# Changing a nanobody against Escherichia coli putative allophanate hydrolase subunit 1

The target is putative allophanate hydrolase subunit 1 from Escherichia coli.

Target sequence: MQRARCYLIGETAVVLELEPPVTLASQKRIWRLAQRLVDMPNVVEAIPGMNNITVIYVILSRWRWMP

Starting nanobody, numbered sequentially along the chain: EVQLVESGGGLVQPGGSLRLSCAASGFRFFVSFLYWVRQAPGKGLEWVATIFLIFGLIYYVDSVKGRFTISRDNAKKSLYLQMNSLRAEDTAVYYCARGGLDFYFDLDYPIEFDYRGQGTLVTVSS

Predicted complex (target, then binder):
Amino acid sequence: MQRARCYLIGETAVVLELEPPVTLASQKRIWRLAQRLVDMPNVVEAIPGMNNITVIYVILSRWRWMP
Amino acid sequence: EVQLVESGGGLVQPGGSLRLSCAASGFRFFVSFLYWVRQAPGKGLEWVATIFLIFGLIYYVDSVKGRFTISRDNAKKSLYLQMNSLRAEDTAVYYCARGGLDFYFDLDYPIEFDYRGQGTLVTVSS
Repeated sequence: MQRARCYLIGETAVVLELEPPVTLASQKRIWRLAQRLVDMPNVVEAIPGMNNITVIYVILSRWRWMP
Repeated sequence: EVQLVESGGGLVQPGGSLRLSCAASGFRFFVSFLYWVRQAPGKGLEWVATIFLIFGLIYYVDSVKGRFTISRDNAKKSLYLQMNSLRAEDTAVYYCARGGLDFYFDLDYPIEFDYRGQGTLVTVSS
């Protein structure tokens, strides 16, 4: 069982942070998730750390209608 | 104020399909855990599915895997549950629920929530 938490940084970032001790499987899942998040709408940047991901995102109403 | 309003329930025959909707307001929708939970007559709450919107994490209880699909529309702040191949044991009141931030959860089994809507009844019966 791998525990984690999420928390906000300001208006445009969210962190997913693993609770220690982490497993190799959980770290690999986090890093694969970071690689895929850069392709998601509204994600500007996904920064993987050793036991976390920081996602920088935007909420722009014109992007809602412009793929 | 947090609001979650479920709709789309009804009477359906076994093997049929329904799509449930949940309209959300009053919180930051796409950085939240969202859940479908259900309560069969005379039973406790059962977790059904989880989506963590910003990270695209999706989980299902084993009894609905392959039959139910959770999804979202960020523009409409709406959560959906597509239910196919319905069975009599799927009969329940279905609730949309929200998890909080800043607390630890099981990354493989995120099922904890702090708010739920009033629910929508699904009856699967011949």

All structures and binding outcomes here are computed predictions, not measurements.

(1) Given I54V/G56D/Y104E, the binder will likely bind the target better. Where glycine made no lasting contact, D56 forms a salt bridge and a backbone hydrogen bond with target R36 and rests against target M40. E104 keeps the tyrosine's contacts with target R3 and R5, though near the like-charged E19, while the shorter V54 loses target Y57. Placing acids beside arginines plausibly explains the gain, but no change is tested alone. This mutant becomes the incumbent, the design on which further changes are made.

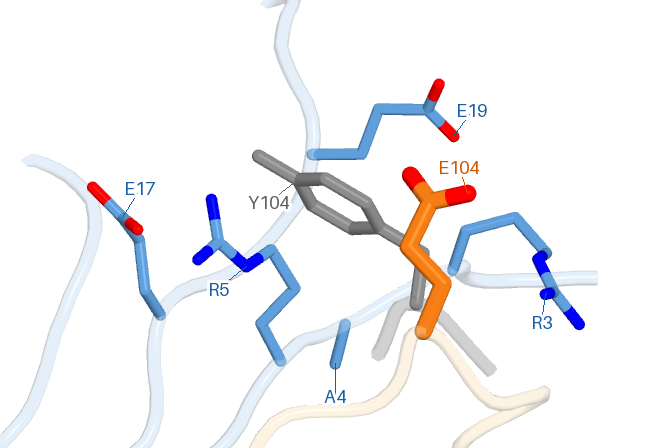
Y104E beside target R3, R5 and E19, with the old side chain gray, the new one orange and target residues blue. The close-ups each come from a single predicted structure, whose polar contacts are dashed; some don't hold up in repeat predictions, and the text doesn't count them.

(2) The F52I/G99R mutant's predicted grip is tighter than the incumbent's. I52 gives up the phenylalanine's contact with target C6, and position 99 has no stable partner before or after. Binder F33 and F55 now settle against C6, and L101 against target Y7, so the benefit may be indirect. Both changes are kept.

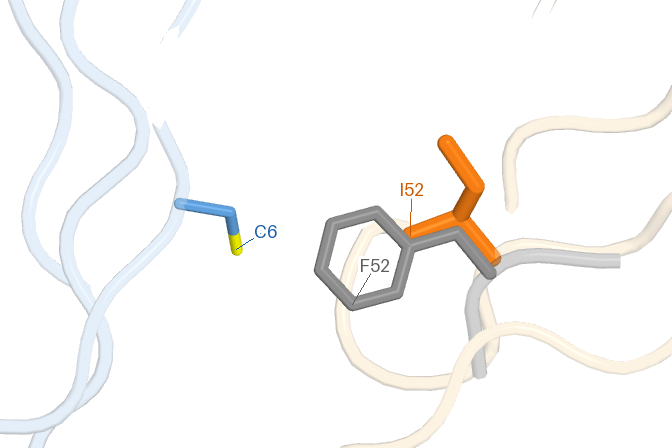
F52I beside target C6.

(3) Computed affinity increases over the incumbent's following L34M/G100S/D102G. G102 loses the aspartate's packing against target Y7 but retains the main-chain hydrogen bond with target C6, which needs no side chain. Binder F105 gains contact with C6. Positions 34 and 100 do not engage the target, and the contacts leave the cause unclear. All three changes carry forward.

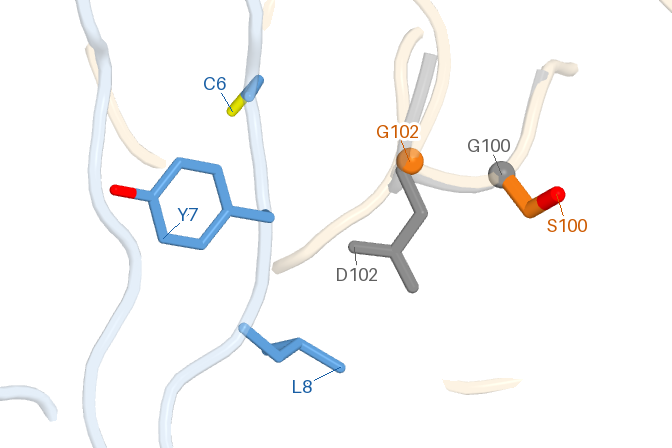
D102G and G100S near target C6, Y7 and L8.

(4) F33L/F103L is predicted to leave the binder far less able to bind. L33 loses the ring's contact with target C6, while position 103 only grazes the target with either residue. Binder R28 also loses its hydrogen bonds to target E11 and Y57, suggesting that one or both rings help position the loops. The incumbent stays.

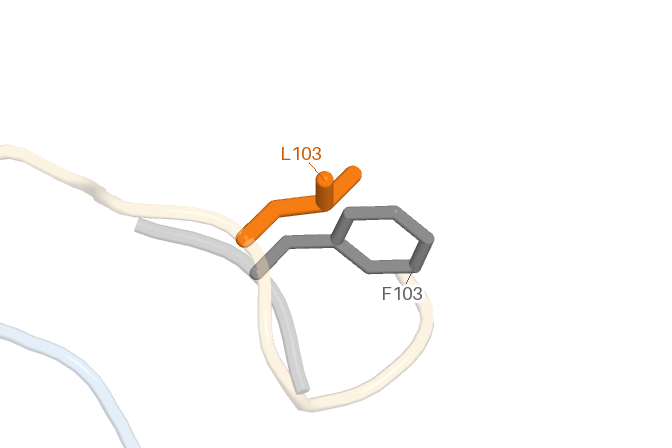
F103L, with no target residue near enough to draw.

(5) D56V/F105L/D108T yields a much looser binder in the prediction, with no reliable bound arrangement. The changes remove the acids that pair with target R36 and R29, along with the ring lying across target A4, R5, C6 and L16. Any of these losses could matter, and the mutant is dropped.

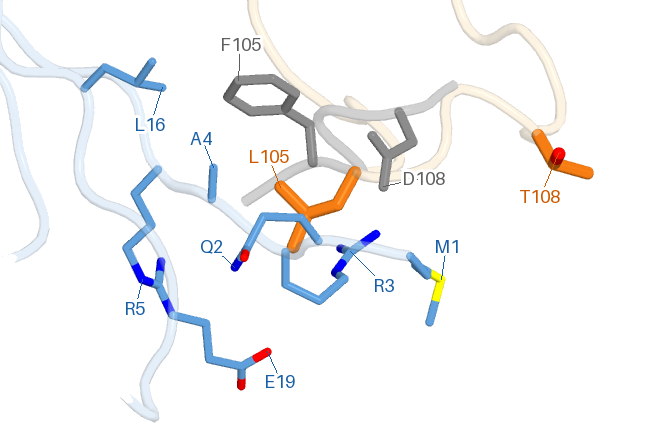
F105L and D108T overlaid on the earlier pose, near target Q2, A4, R5 and L16.

(6) With V31I/L107I, the binder is expected to bind worse. I31 touches the same target residues as valine: L8, V14 and Y57. I107 adds contacts with target A4 and L18, but neighboring binder D108 loses its hydrogen bond to the target Q2 backbone. Branching closer to the main chain may disturb this stretch despite the extra packing. Neither change is kept.

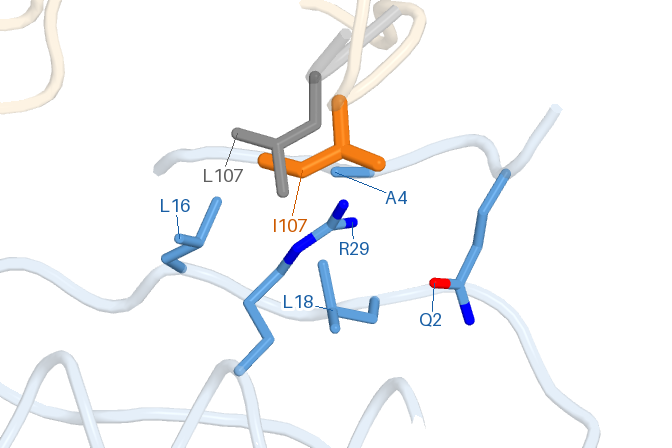
L107I among target Q2, A4, L16, L18 and R29.

(7) Predicted affinity falls sharply from the incumbent's following F33L/F55N/L107E, and the mutant cannot be placed with confidence. Binder F55 normally lies against a hydrophobic patch of target C6, V14, L16, L33 and V55, and binder L107 also touches L16. An amide and an acid probably suit this surface poorly, although losing the F33 ring may contribute. The incumbent stands.

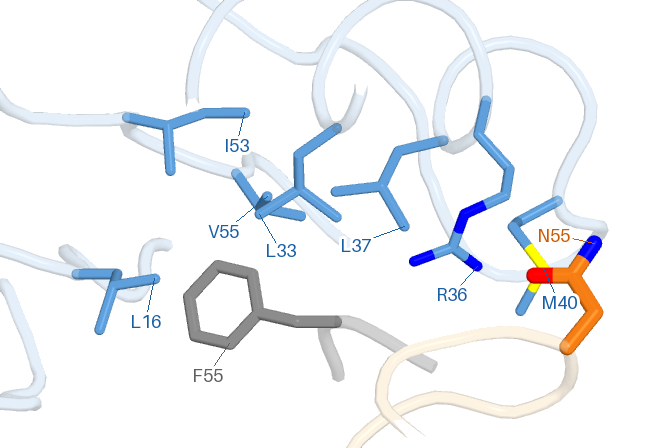
F55N overlaid on the earlier pose, near target L16, L33, R36 and V55.

(8) F55Q/L57W/L107Y is expected to leave the binder much less able to bind. No dependable complex emerges, so explanations rest on the old contacts. Glutamine brings a polar group to the hydrophobic patch, while larger rings may crowd the sites where binder L57 meets target L33 and binder L107 meets target L16. The changes are discarded.

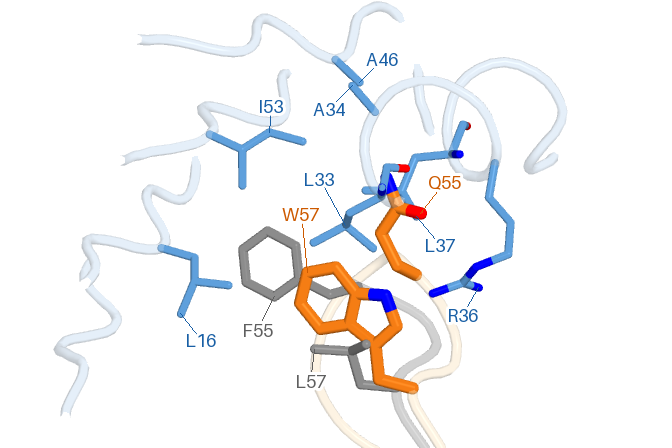
F55Q and L57W overlaid on the earlier pose, near target L16, L33 and R36.

(9) F105Q/D106Y/L107W yields a far weaker predicted binder, whose position on the target is uncertain. In the incumbent, F105 and L107 form main-chain hydrogen bonds with target A4 and Q2, and D106 touches target M1. A polar residue followed by two bulky rings may disrupt this close pairing. The incumbent remains.

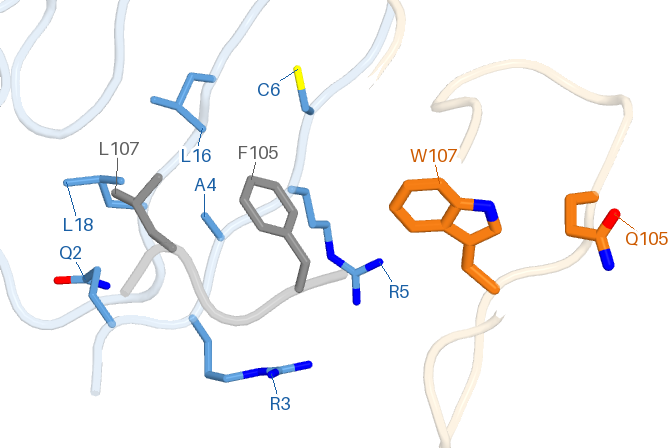
L107W and F105Q overlaid on the earlier pose, near target Q2, A4, C6 and L16.

(10) Given R28Y/V31T/D108Y, the binder is predicted to bind far worse, with no trustworthy placement. Tyrosines replace both the arginine that bonds to target E11 and Y57 and the acid that pairs with target R29. Threonine adds a hydroxyl where valine met the nonpolar target L8 and V14. These possible costs cannot be separated, and none of the changes is kept.

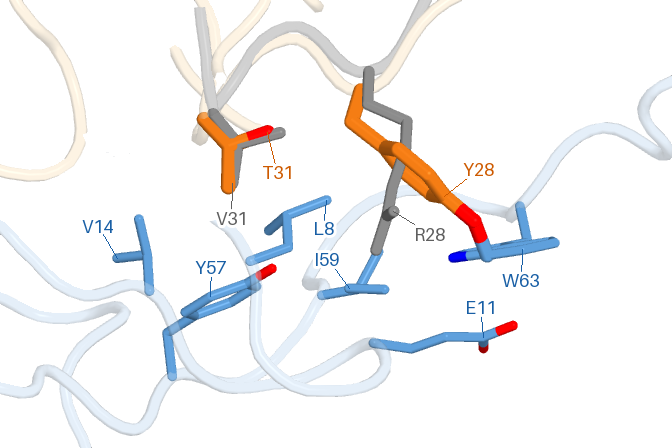
R28Y and V31T near target L8, E11, V14 and Y57.

(11) Modelled affinity drops steeply following D56S/E104Y/L107I. S56 merely brushes target R36, losing the salt bridge. Y104 still lies against target R3 and R5 but cannot form the salt bridges that E104 makes with them in the incumbent. Lost charge pairing is a likely cause, though I107 is again accompanied by loss of the bond from binder D108 to target Q2. The incumbent holds.

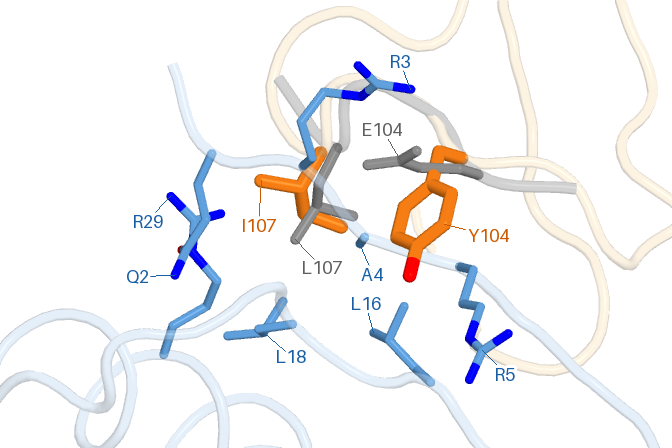
L107I and E104Y near target R3, R5, L16 and R29.

(12) G102S/D106E is predicted to make the binder far less able to bind. S102 preserves the main-chain bond to target C6, and E106 still touches target M1, so local contacts do not explain the result. Farther away, binder R28 and F55 lose hydrogen bonds, perhaps reflecting a shift in how the binder sits. Both changes are dropped.

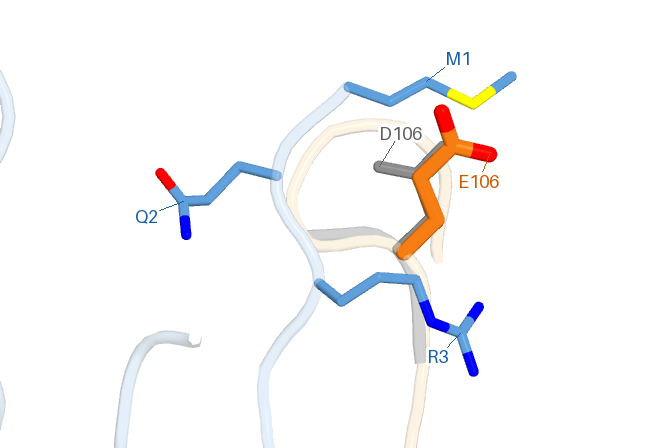
D106E beside target M1, Q2 and R3.

(13) E104S/F105L yields a much looser modelled binder. S104 hydrogen-bonds to target R3 but forfeits the salt bridges. L105 keeps its main-chain bond and packing with target A4, yet no longer reaches target R5, C6 or L16. Backbone pairing thus seems insufficient without suitable side chains. The incumbent is retained.

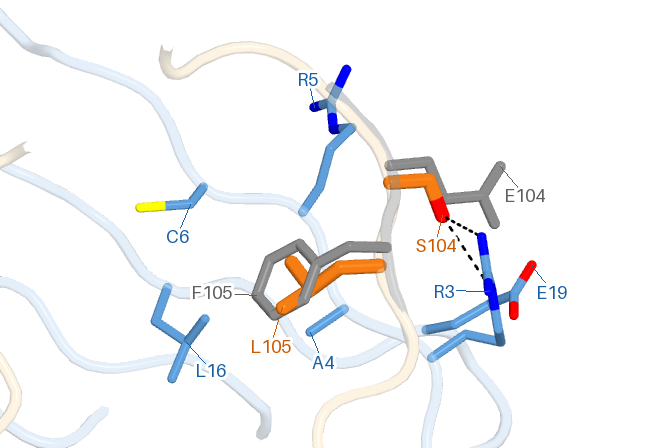
F105L and E104S near target R3, A4, R5, C6 and L16.

(14) With V31M/D106V, the binder will likely bind far worse. M31 keeps target L8 and V14 but loses target Y57, as does binder R28. V106 still touches target M1. The long methionine may fit poorly where valine sat, although removing the charge at 106 could also matter. The mutant is set aside.

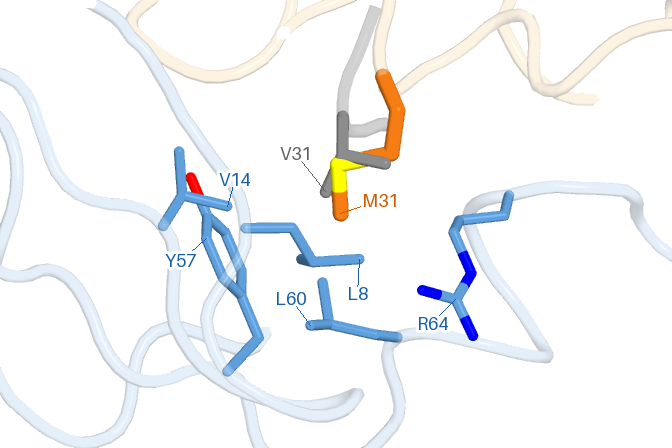
V31M beside target L8, V14 and Y57.

(15) Computed affinity decreases greatly following F30Y/F33T/F105L, and no convincing complex forms. Binder F30 had rested on target N42 and Y57, while F33 and F105 both covered target C6. Smaller residues at 33 and 105 plausibly thin that packing, and the effect of the new hydroxyl at 30 is unknown. The incumbent stays.

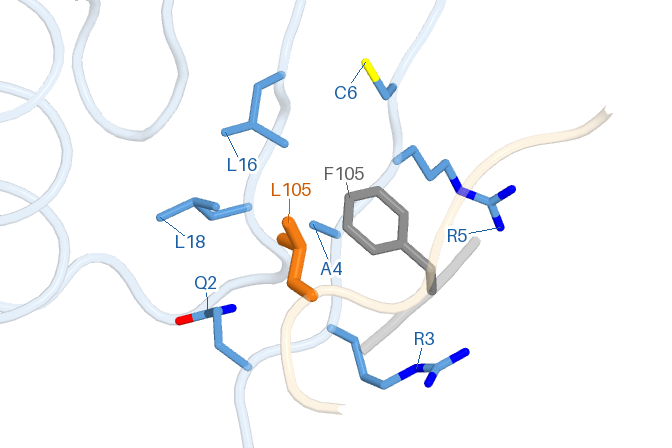
F105L overlaid on the earlier pose, near target A4, R5, C6 and L16.

(16) F30S/E104K is expected to leave the binder much less able to bind, and its placement is unresolved. Serine removes the ring that met target N42 and Y57. Lysine would bring a positive charge beside target R3 and R5, probably turning attraction into repulsion. Neither change is adopted.

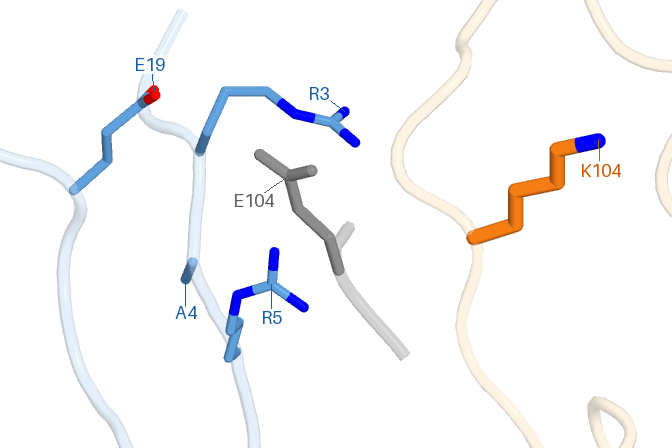
E104K overlaid on the earlier pose, near target R3, R5 and E19.

(17) M34L/L101P/L107I is predicted to yield a far looser binder. Position 34 still makes no lasting contact, and P101 keeps target C6 and L8 but loses Y7 and V14. I107 gains packing, while binder D108 again loses its bond to target Q2 and F105 leaves target C6. Proline and isoleucine may together distort CDR3, the loop that carries them. The incumbent stands.

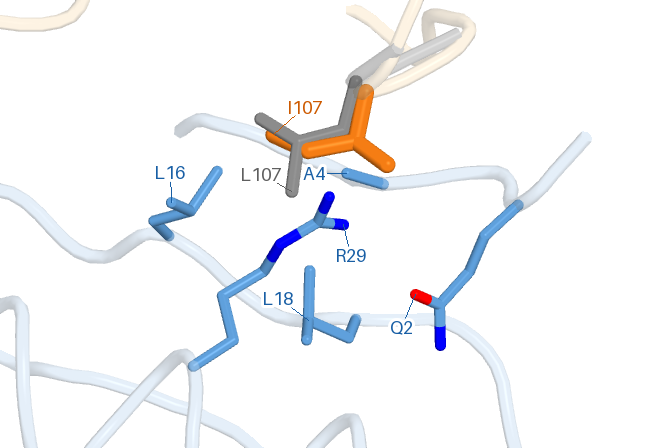
L107I among target Q2, A4, L16, L18 and R29.

(18) Given V31I/D56G/E104Y, the binder is expected to bind much worse. Restoring the starting residues at 56 and 104 removes the salt bridges to target R36, R3 and R5, and the result again suggests that these acids help. However, I31 also loses target V14 and Y57, and binder R28 loses its hydrogen bonds, so charge may be only part of the cause. The changes are discarded.

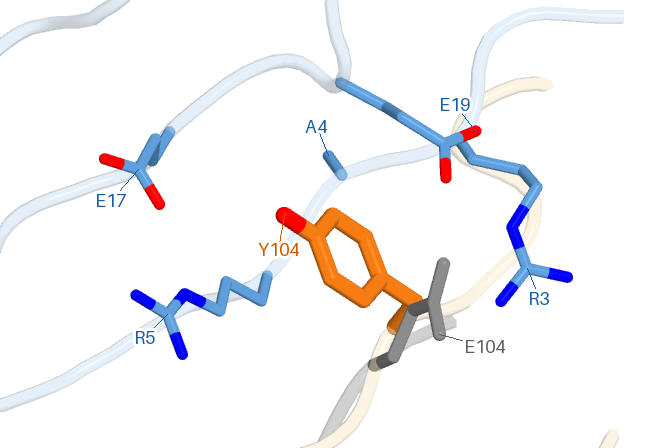
E104Y beside target R3, A4, R5 and E19.

(19) Predicted affinity decreases from the incumbent's following M34L/L101P/D106Y. L34 has no stable target partner, P101 loses the leucine's reach to target V14, and binder F105 again leaves target C6. Y106 adds target R3 to its contact with M1, while binder E104 stops packing against R3. The setback is milder than in mutant 17, which could reflect either keeping L107 or gaining Y106. The incumbent remains.

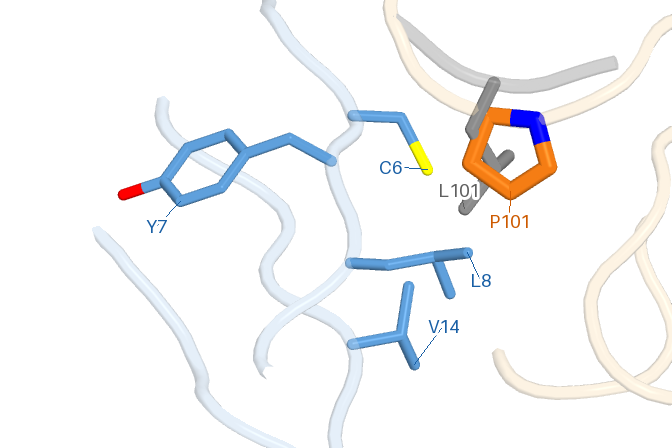
L101P beside target C6, Y7, L8 and V14.

The best design is mutant 3, which carries L34M/F52I/I54V/G56D/G99R/G100S/D102G/Y104E. It is predicted to bind far better than the starting nanobody, with moderate confidence in the modelled interface.

Final sequence: EVQLVESGGGLVQPGGSLRLSCAASGFRFFVSFMYWVRQAPGKGLEWVATIILVFDLIYYVDSVKGRFTISRDNAKKSLYLQMNSLRAEDTAVYYCARRSLGFEFDLDYPIEFDYRGQGTLVTVSS

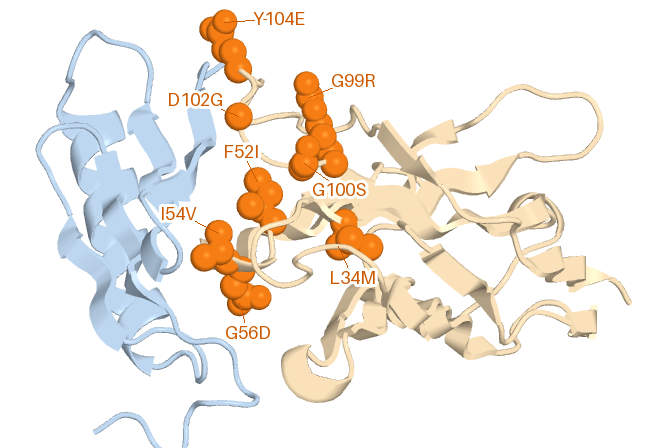
The final complex, with the target pale blue, the binder pale orange and side chains that differ from the start as orange spheres.

The predictions favor a binder whose CDR3 backbone pairs with target C6, A4 and Q2 through G102, F105 and L107. Around this pairing, they favor hydrophobic cover for target C6, L8, V14 and L16: phenylalanine at binder positions 33, 55 and 105, leucine at 101 and 107, and a compact valine at 31. The target's arginines call for acids, with binder D56 facing R36, E104 facing R3 and R5, and D108 facing R29. Binder R28 adds hydrogen bonds to target E11 and Y57.

Because the changes come in groups, each single-position preference is an inference. On that basis, the predictions argue against neutralizing or reversing those acids, shrinking those rings, or putting polar groups on the hydrophobic patch. They also disfavor proline at 101 and replacements for V31 or L107, even ones as similar as isoleucine.